Changing a minibinder one residue at a time against a Legionellales peptidase domain protein

The target is a peptidase S24/S26A/S26B/S26C domain-containing protein from a Legionellales bacterium.

Target sequence: MSDSVNEVPFLALIGNSTVNSAIEYVETSVDVSDNAFAVKAENDAFEPVISKDCTLIVEPNAELKEQSFAVIEHGGKQGIYFVKQNDAQEYIVTSNFVDNQYSKLMDESTIKGMVVQVKRLLDQ

Starting minibinder: MAKKKVKITLNFDFKNKKVTIEEVKEAVKAAEEKVKKEKEKGNEPKVVLNYSLGDKLKEIKEFLAYIRARLKKAQ

In silico complex, binder last:
Amino acid sequence: MSDSVNEVPFLALIGNSTVNSAIEYVETSVDVSDNAFAVKAENDAFEPVISKDCTLIVEPNAELKEQSFAVIEHGGKQGIYFVKQNDAQEYIVTSNFVDNQYSKLMDESTIKGMVVQVKRLLDQ
Amino acid sequence: MAKKKVKITLNFDFKNKKVTIEEVKEAVKAAEEKVKKEKEKGNEPKVVLNYSLGDKLKEIKEFLAYIRARLKKAQ
């Protein structure tokens, strides 16, 4: 039986906003598990790939891969990170494309999921 | 008279397909034509861009820059 869904719930990123909102759903055009969710990109740190206010579809069951985006929880804060591997095959992450300051992904960090789709409105 | 907000959606699968610049240009041209037609009807077209993310971010950045430049001017 297919487990793919056409909609995922919006969840707020912890640490960037305090949101007490009704559950919203977002359509997806990719196959995702029923654990998938959407988050809003709250800044332009990853322009032009991820723009401020675009919707990110996040898949918890996807494998961590270099050259990809993930939602990562560390120290009680969740954020969007870009993931690479260093020469030692260790995963390193950055929170922006501007200064590209990478940190080693620590064992106490929790990967909430990988970004598999971006939805953005092209206006203005 | 009520203006209708019309979504014009572009979908790109950068993860599972080899997307070429020619395909991007064709999709953008089609979207531009749809935007023009909806404006002529007095509607408010909105362009929505959906794309999967694979490991070809350099190409995706270039394609997104092209798409944004063309369709932002059209709207």

All structures and binding effects described here are predicted by computer, and none is an experimental finding.

The first mutant changes Ala65 to Arg in the binder's second helix, and it is predicted to improve binding. Alanine makes no lasting contact with the target, while arginine reaches the target's Pro48. No salt bridge appears, so the benefit probably comes from laying a long side chain against the proline ring. Arg65 is carried forward.

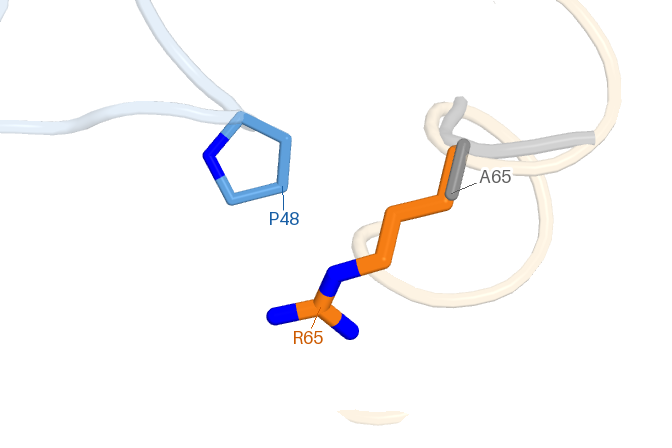
Ala65 to Arg beside the target's Pro48, with the old side chain in gray, the new one in orange and target residues in blue. In every panel, a dashed line is a polar contact in that particular model; only those that persist from model to model count as bonds in the text.

Changing Tyr51 to Ala, in the binder's second strand, underperforms the best design so far in silico. Tyrosine rests against the target's Val118 and Arg120, and its hydroxyl hydrogen bonds to the backbone of the target's Val49. Alanine keeps only the backbone pairing with Val118, which suggests that the tyrosine side chain adds something the pairing alone cannot. Tyr51 stays.

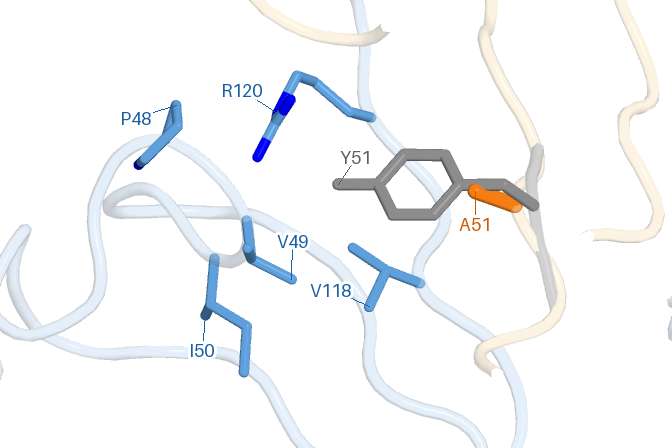
Tyr51 to Ala, with the target's Val49, Val118 and Arg120.

Lys61 to Met, in the second helix, is predicted to stabilize the complex. The lysine lies against the target's Pro48, Val49 and Phe97, and methionine keeps touching Pro48 and Val49. With no contact gained, the likely explanation is chemical: methionine is similarly long and flexible but brings no charge to this nonpolar patch. Met61 joins Arg65 in the best design so far.

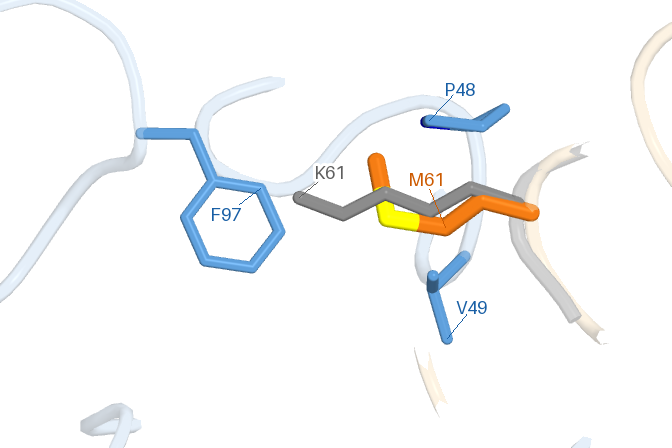
Lys61 to Met, with the target's Pro48, Val49 and Phe97.

Farther along that helix, Lys72 to Gln leaves predicted binding essentially unchanged. Lysine only grazes the target's Asp123, and glutamine only grazes Gln124. Neither engages this end of the target chain firmly, so there seems to be little to win or lose. The change is not kept.

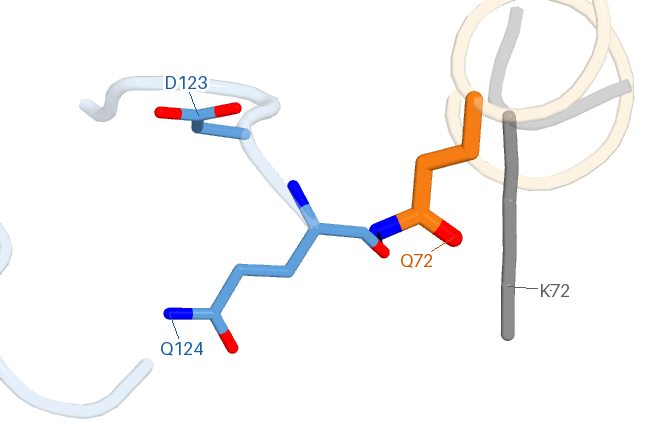
Lys72 to Gln, with the target's Asp123 and Gln124.

Ile67 to Leu, also in the second helix, is predicted to impair binding severely. Both side chains make only glancing contact with the target's Leu122, so the direct contacts do not explain it. Nearby, however, the binder's Leu64 loses the target's Pro48 and Val49, and its Arg65 loses Pro48. Isoleucine's shape may help seat the helix so that those neighbors reach the target, and it is retained.

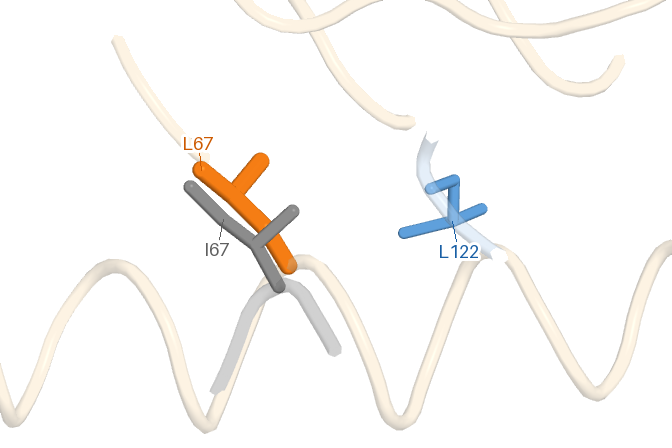
Ile67 to Leu, with the target's Leu122.

In the binder's second strand, Val48 to Asn performs about as well in silico as the best design so far. Either residue just brushes the target's Arg120 and Leu121, which may be why a polar side chain is tolerated. The binder's Arg68 loses contact with the target's Leu122, at no apparent cost. Valine stays.

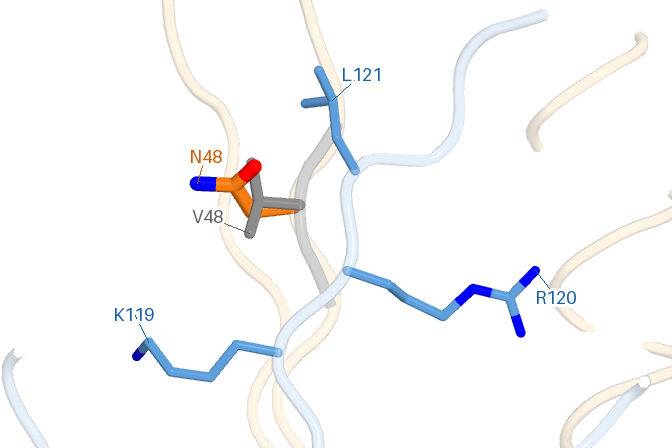
Val48 to Asn, with the target's Lys119, Arg120 and Leu121.

The next mutant changes Leu53 to Trp, in the loop after that strand, and it underperforms by a wide margin in silico. Leucine nestles against the target's Val115 and Val118 while its backbone hydrogen bonds with Val116. Tryptophan keeps Val118, reaches the target's Val49 and Phe69 and bonds to the backbone of Gln67, but gives up Val115 and the Val116 bond. The binder's Leu49 and Tyr51 also lose their side-chain contact with the target's Arg120, and its Leu64 leaves Pro48. The large ring seems to fit only by disturbing its surroundings, and Leu53 remains.

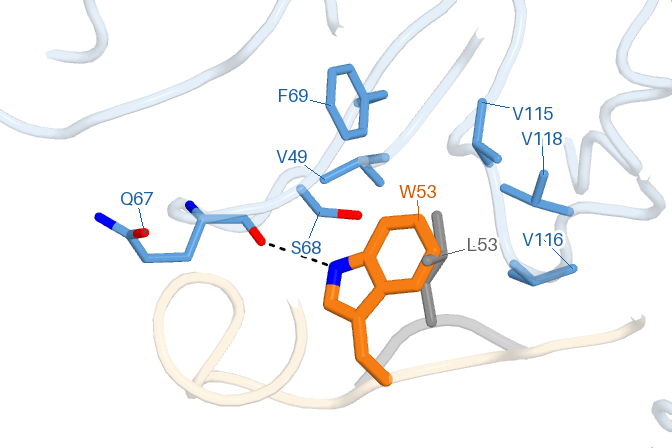
Leu53 to Trp, with the target's Val49, Gln67, Phe69, Val115, Val116 and Val118.

Lys46 to Gln, in the second strand, makes no real difference to predicted binding. Lysine skims the target's Leu121 and Gln124, whereas glutamine settles against Leu121, and the binder's Lys72 now meets the target's Asp123. Closer contact at this edge of the interface appears to be worth little, so the change is dropped.

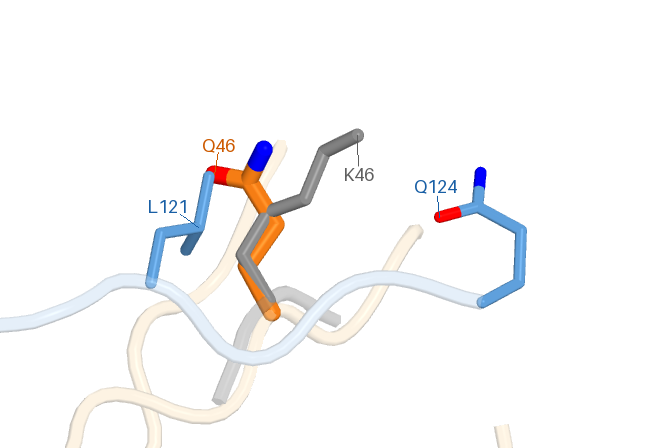
Lys46 to Gln, with the target's Leu121 and Gln124.

Taking the binder's Arg65 back to Ala is predicted to destabilize the complex. Position 65 no longer reaches the target's Pro48, and the binder's Leu64 comes away from the target's Pro48 and Val49 as well. A new contact between the binder's Lys72 and the target's Gln124 does not compensate. Arginine is therefore still favored with Met61 present, perhaps because it helps hold this part of the helix against the target, and it stays.

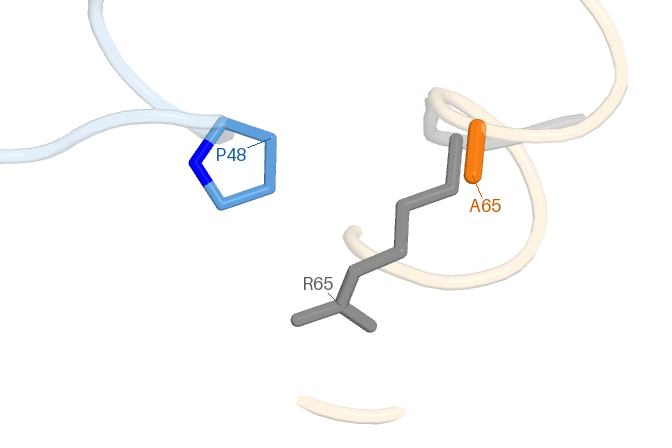
Arg65 to Ala, with the target's Pro48.

With Tyr51 changed to Val, the binder underperforms in silico. Valine generally suits strands, and the backbone pairing with the target's Val118 survives. But it cannot supply the hydrogen bond to the target's Val49 or the ring's contacts with Val118 and Arg120. The binder's Leu57 also loses the target's Val49, and its Arg68 loses Leu122. A small hydrophobic group appears to be no substitute for tyrosine, which is kept.

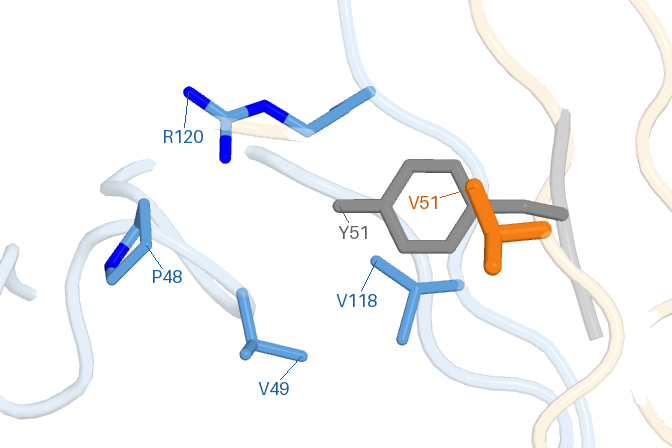
Tyr51 to Val, with the target's Pro48, Val49, Val118 and Arg120.

Leu64 to Gln, in the second helix, is predicted to destabilize the complex greatly. Leucine sits snugly against the target's Pro48 and Val49, while glutamine only loosely meets these residues and Arg120. The binder's Leu49 and Tyr51 lose side-chain contact with Arg120 too, and its Arg68 parts from the target's Leu122. A polar amide is probably a poor match for this greasy spot, where it would shed water without finding a hydrogen-bond partner. Leu64 is retained.

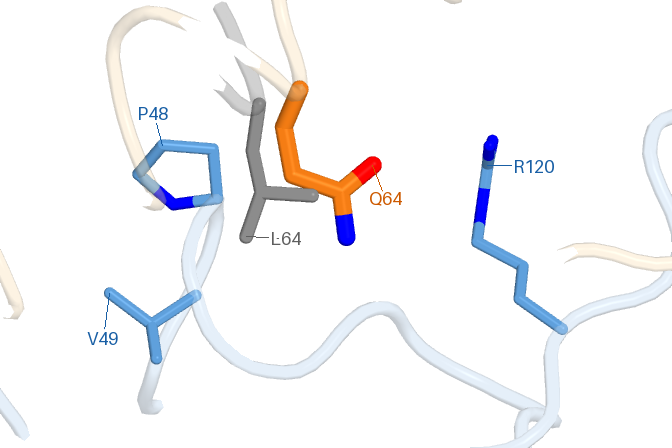
Leu64 to Gln, with the target's Pro48, Val49 and Arg120.

Changing the binder's Leu49 to Trp, in the second strand, is predicted to impair binding sharply. Like leucine, tryptophan pairs its backbone with the target's Arg120 and lies against Arg120 and Leu122. Elsewhere, the binder's Tyr51, Leu57 and Gln75 even make new contacts with the target's Arg120, Phe97 and Leu122, respectively. Yet the binder's Leu64 loses the target's Pro48 and Val49, and its Arg68 loses Leu122. The extra bulk may push the neighboring helix out of position. Leucine stays.

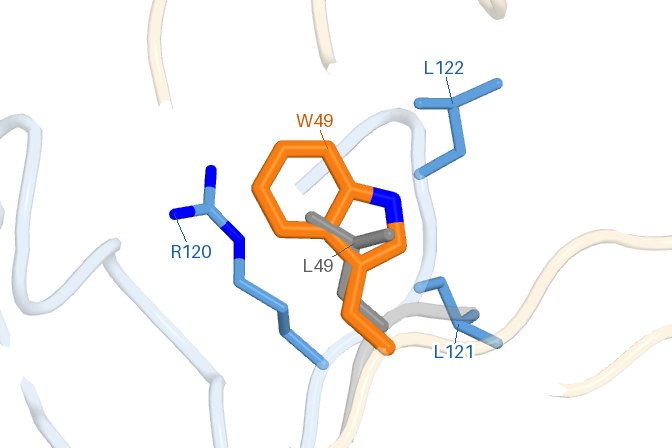
Leu49 to Trp, with the target's Arg120, Leu121 and Leu122.

The Tyr51 to Ile mutant heavily underperforms the best design so far in silico. As with alanine and valine, only the backbone pairing with the target's Val118 is left, and here the binder's Met61 also slips off the target's Val49. The contacts do not make clear why isoleucine fares worst. All of these substitutes lack the ring and the hydroxyl, so they favor keeping tyrosine without showing which feature matters more.

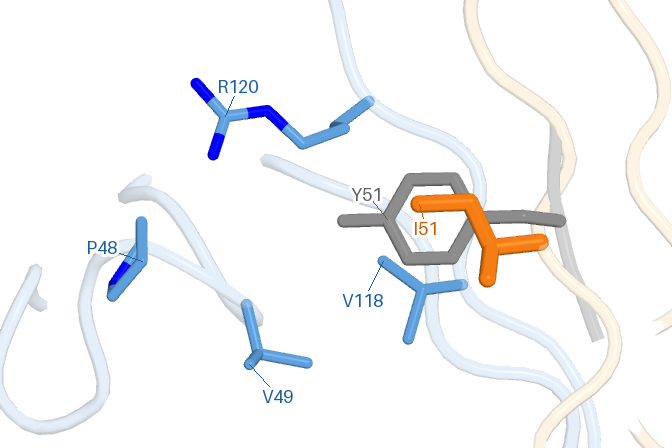
Tyr51 to Ile, with the target's Pro48, Val49, Val118 and Arg120.

Next door in the strand, Ser52 to Val outperforms the best design so far in silico. Serine is only in light contact with the target's Val30, Val116 and Gln117, whereas valine fits against Val30 and Gln117. Its branched, nonpolar side chain probably covers this surface better and also favors the strand shape. The gain comes even though the binder's Leu57 loses the target's Val49 and its Lys72 moves near the like-charged Arg120. Val52 is carried forward with Met61 and Arg65.

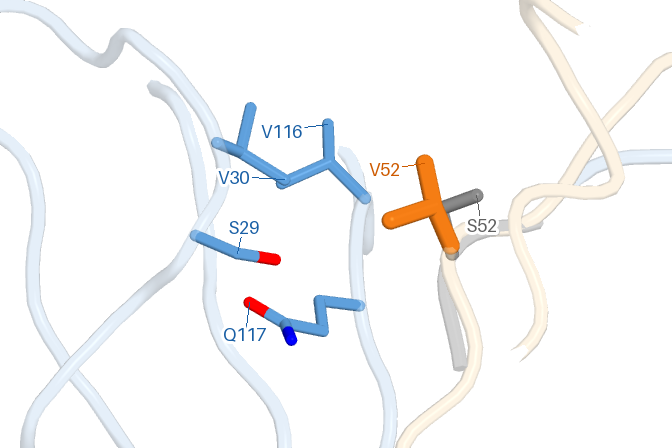
Ser52 to Val, with the target's Ser29, Val30, Val116 and Gln117.

Leu53 to Phe is predicted to destabilize the complex severely. Phenylalanine keeps leucine's contacts with the target's Val115 and Val118 and the backbone bond with Val116, and its ring also touches the target's Val49, Phe69 and Val116. The binder's Leu57 regains the target's Val49, and its Lys72 moves away from Arg120. These contacts look favorable and do not account for the result. As with tryptophan, the ring may simply be too bulky for the space, so Leu53 stays.

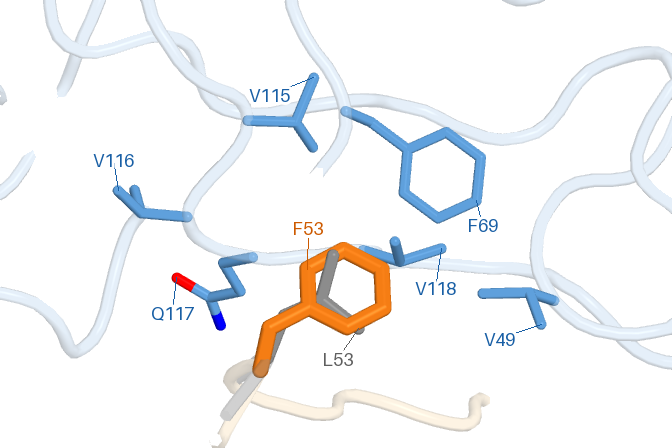
Leu53 to Phe, with the target's Val49, Phe69, Val115, Val116 and Val118.

For Leu53 to Tyr, the prediction is that binding is greatly impaired. Tyrosine lies against the target's Ser68, Phe69 and Val115 and hydrogen bonds to the backbones of Phe69 and Val115, but it loses Val118 and the Val116 backbone bond. The binder's Val52 comes off the target's Val30 and Gln117, and its Asp55 trades a salt bridge with the target's Lys65 for contact with Gln67. Every aromatic tried here fares much worse, suggesting a site sized for leucine, which remains.

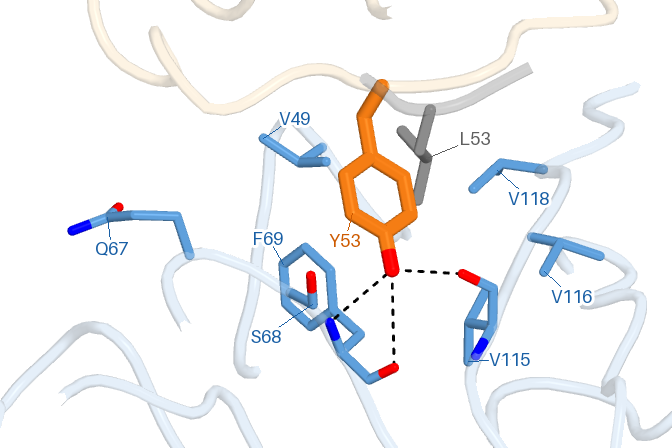
Leu53 to Tyr, with the target's Ser68, Phe69, Val115, Val116 and Val118.

Arg68 to Ile, in the second helix, has no appreciable effect on predicted binding. Arginine forms a salt bridge with the target's Glu47 but also sits close to the positively charged Arg120. Isoleucine gives up both the attraction and the repulsion and rests against the target's Arg120 and Leu122 instead. The gains and losses plausibly cancel, and Arg68 is kept.

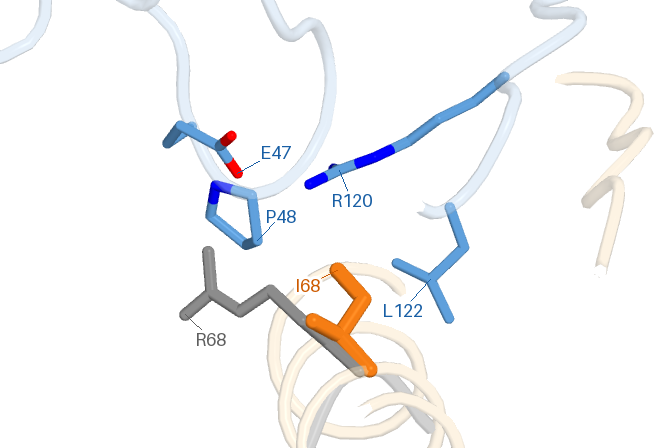
Arg68 to Ile, with the target's Glu47, Arg120 and Leu122.

The best design overall carries Ser52 to Val, Lys61 to Met and Ala65 to Arg. It far outperforms the starting design in silico, and its interface is predicted with confidence.

Final minibinder: MAKKKVKITLNFDFKNKKVTIEEVKEAVKAAEEKVKKEKEKGNEPKVVLNYVLGDKLKEIMEFLRYIRARLKKAQ

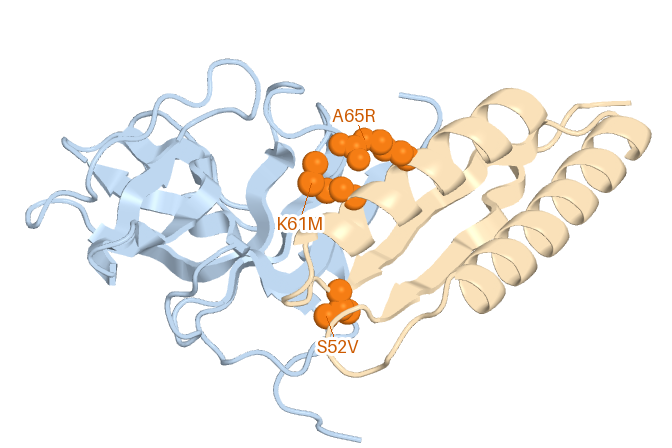
The final complex, with the target in pale blue, the binder in pale orange and the side chains that differ from the start as orange spheres.

For this target, the predictions favor a binder that pairs with its strand from Val116 to Leu122, using the backbones of binder residues Val47, Leu49, Tyr51 and Leu53. Along that stretch they favor leucine at 49, tyrosine at 51 to reach the backbone of the target's Val49, valine at 52 against the target's Val30 and Gln117, and leucine at 53 against Val115 and Val118.

They also favor a helix that covers the target's Pro48 and Val49 with the nonpolar Met61 and Leu64, joined by the long side chain of Arg65 on Pro48 and apparently supported by Ile67. Binder positions 46, 48, 68 and 72 each tolerate the one alternative tried.

The changes to avoid, by these predictions, are aromatic rings at 53, tryptophan at 49, a polar side chain like glutamine at 64, leucine at 67, and aliphatic replacements for Tyr51. At the center of this interface, a side chain of suitable size and polarity appears to matter more than one that touches more of the target.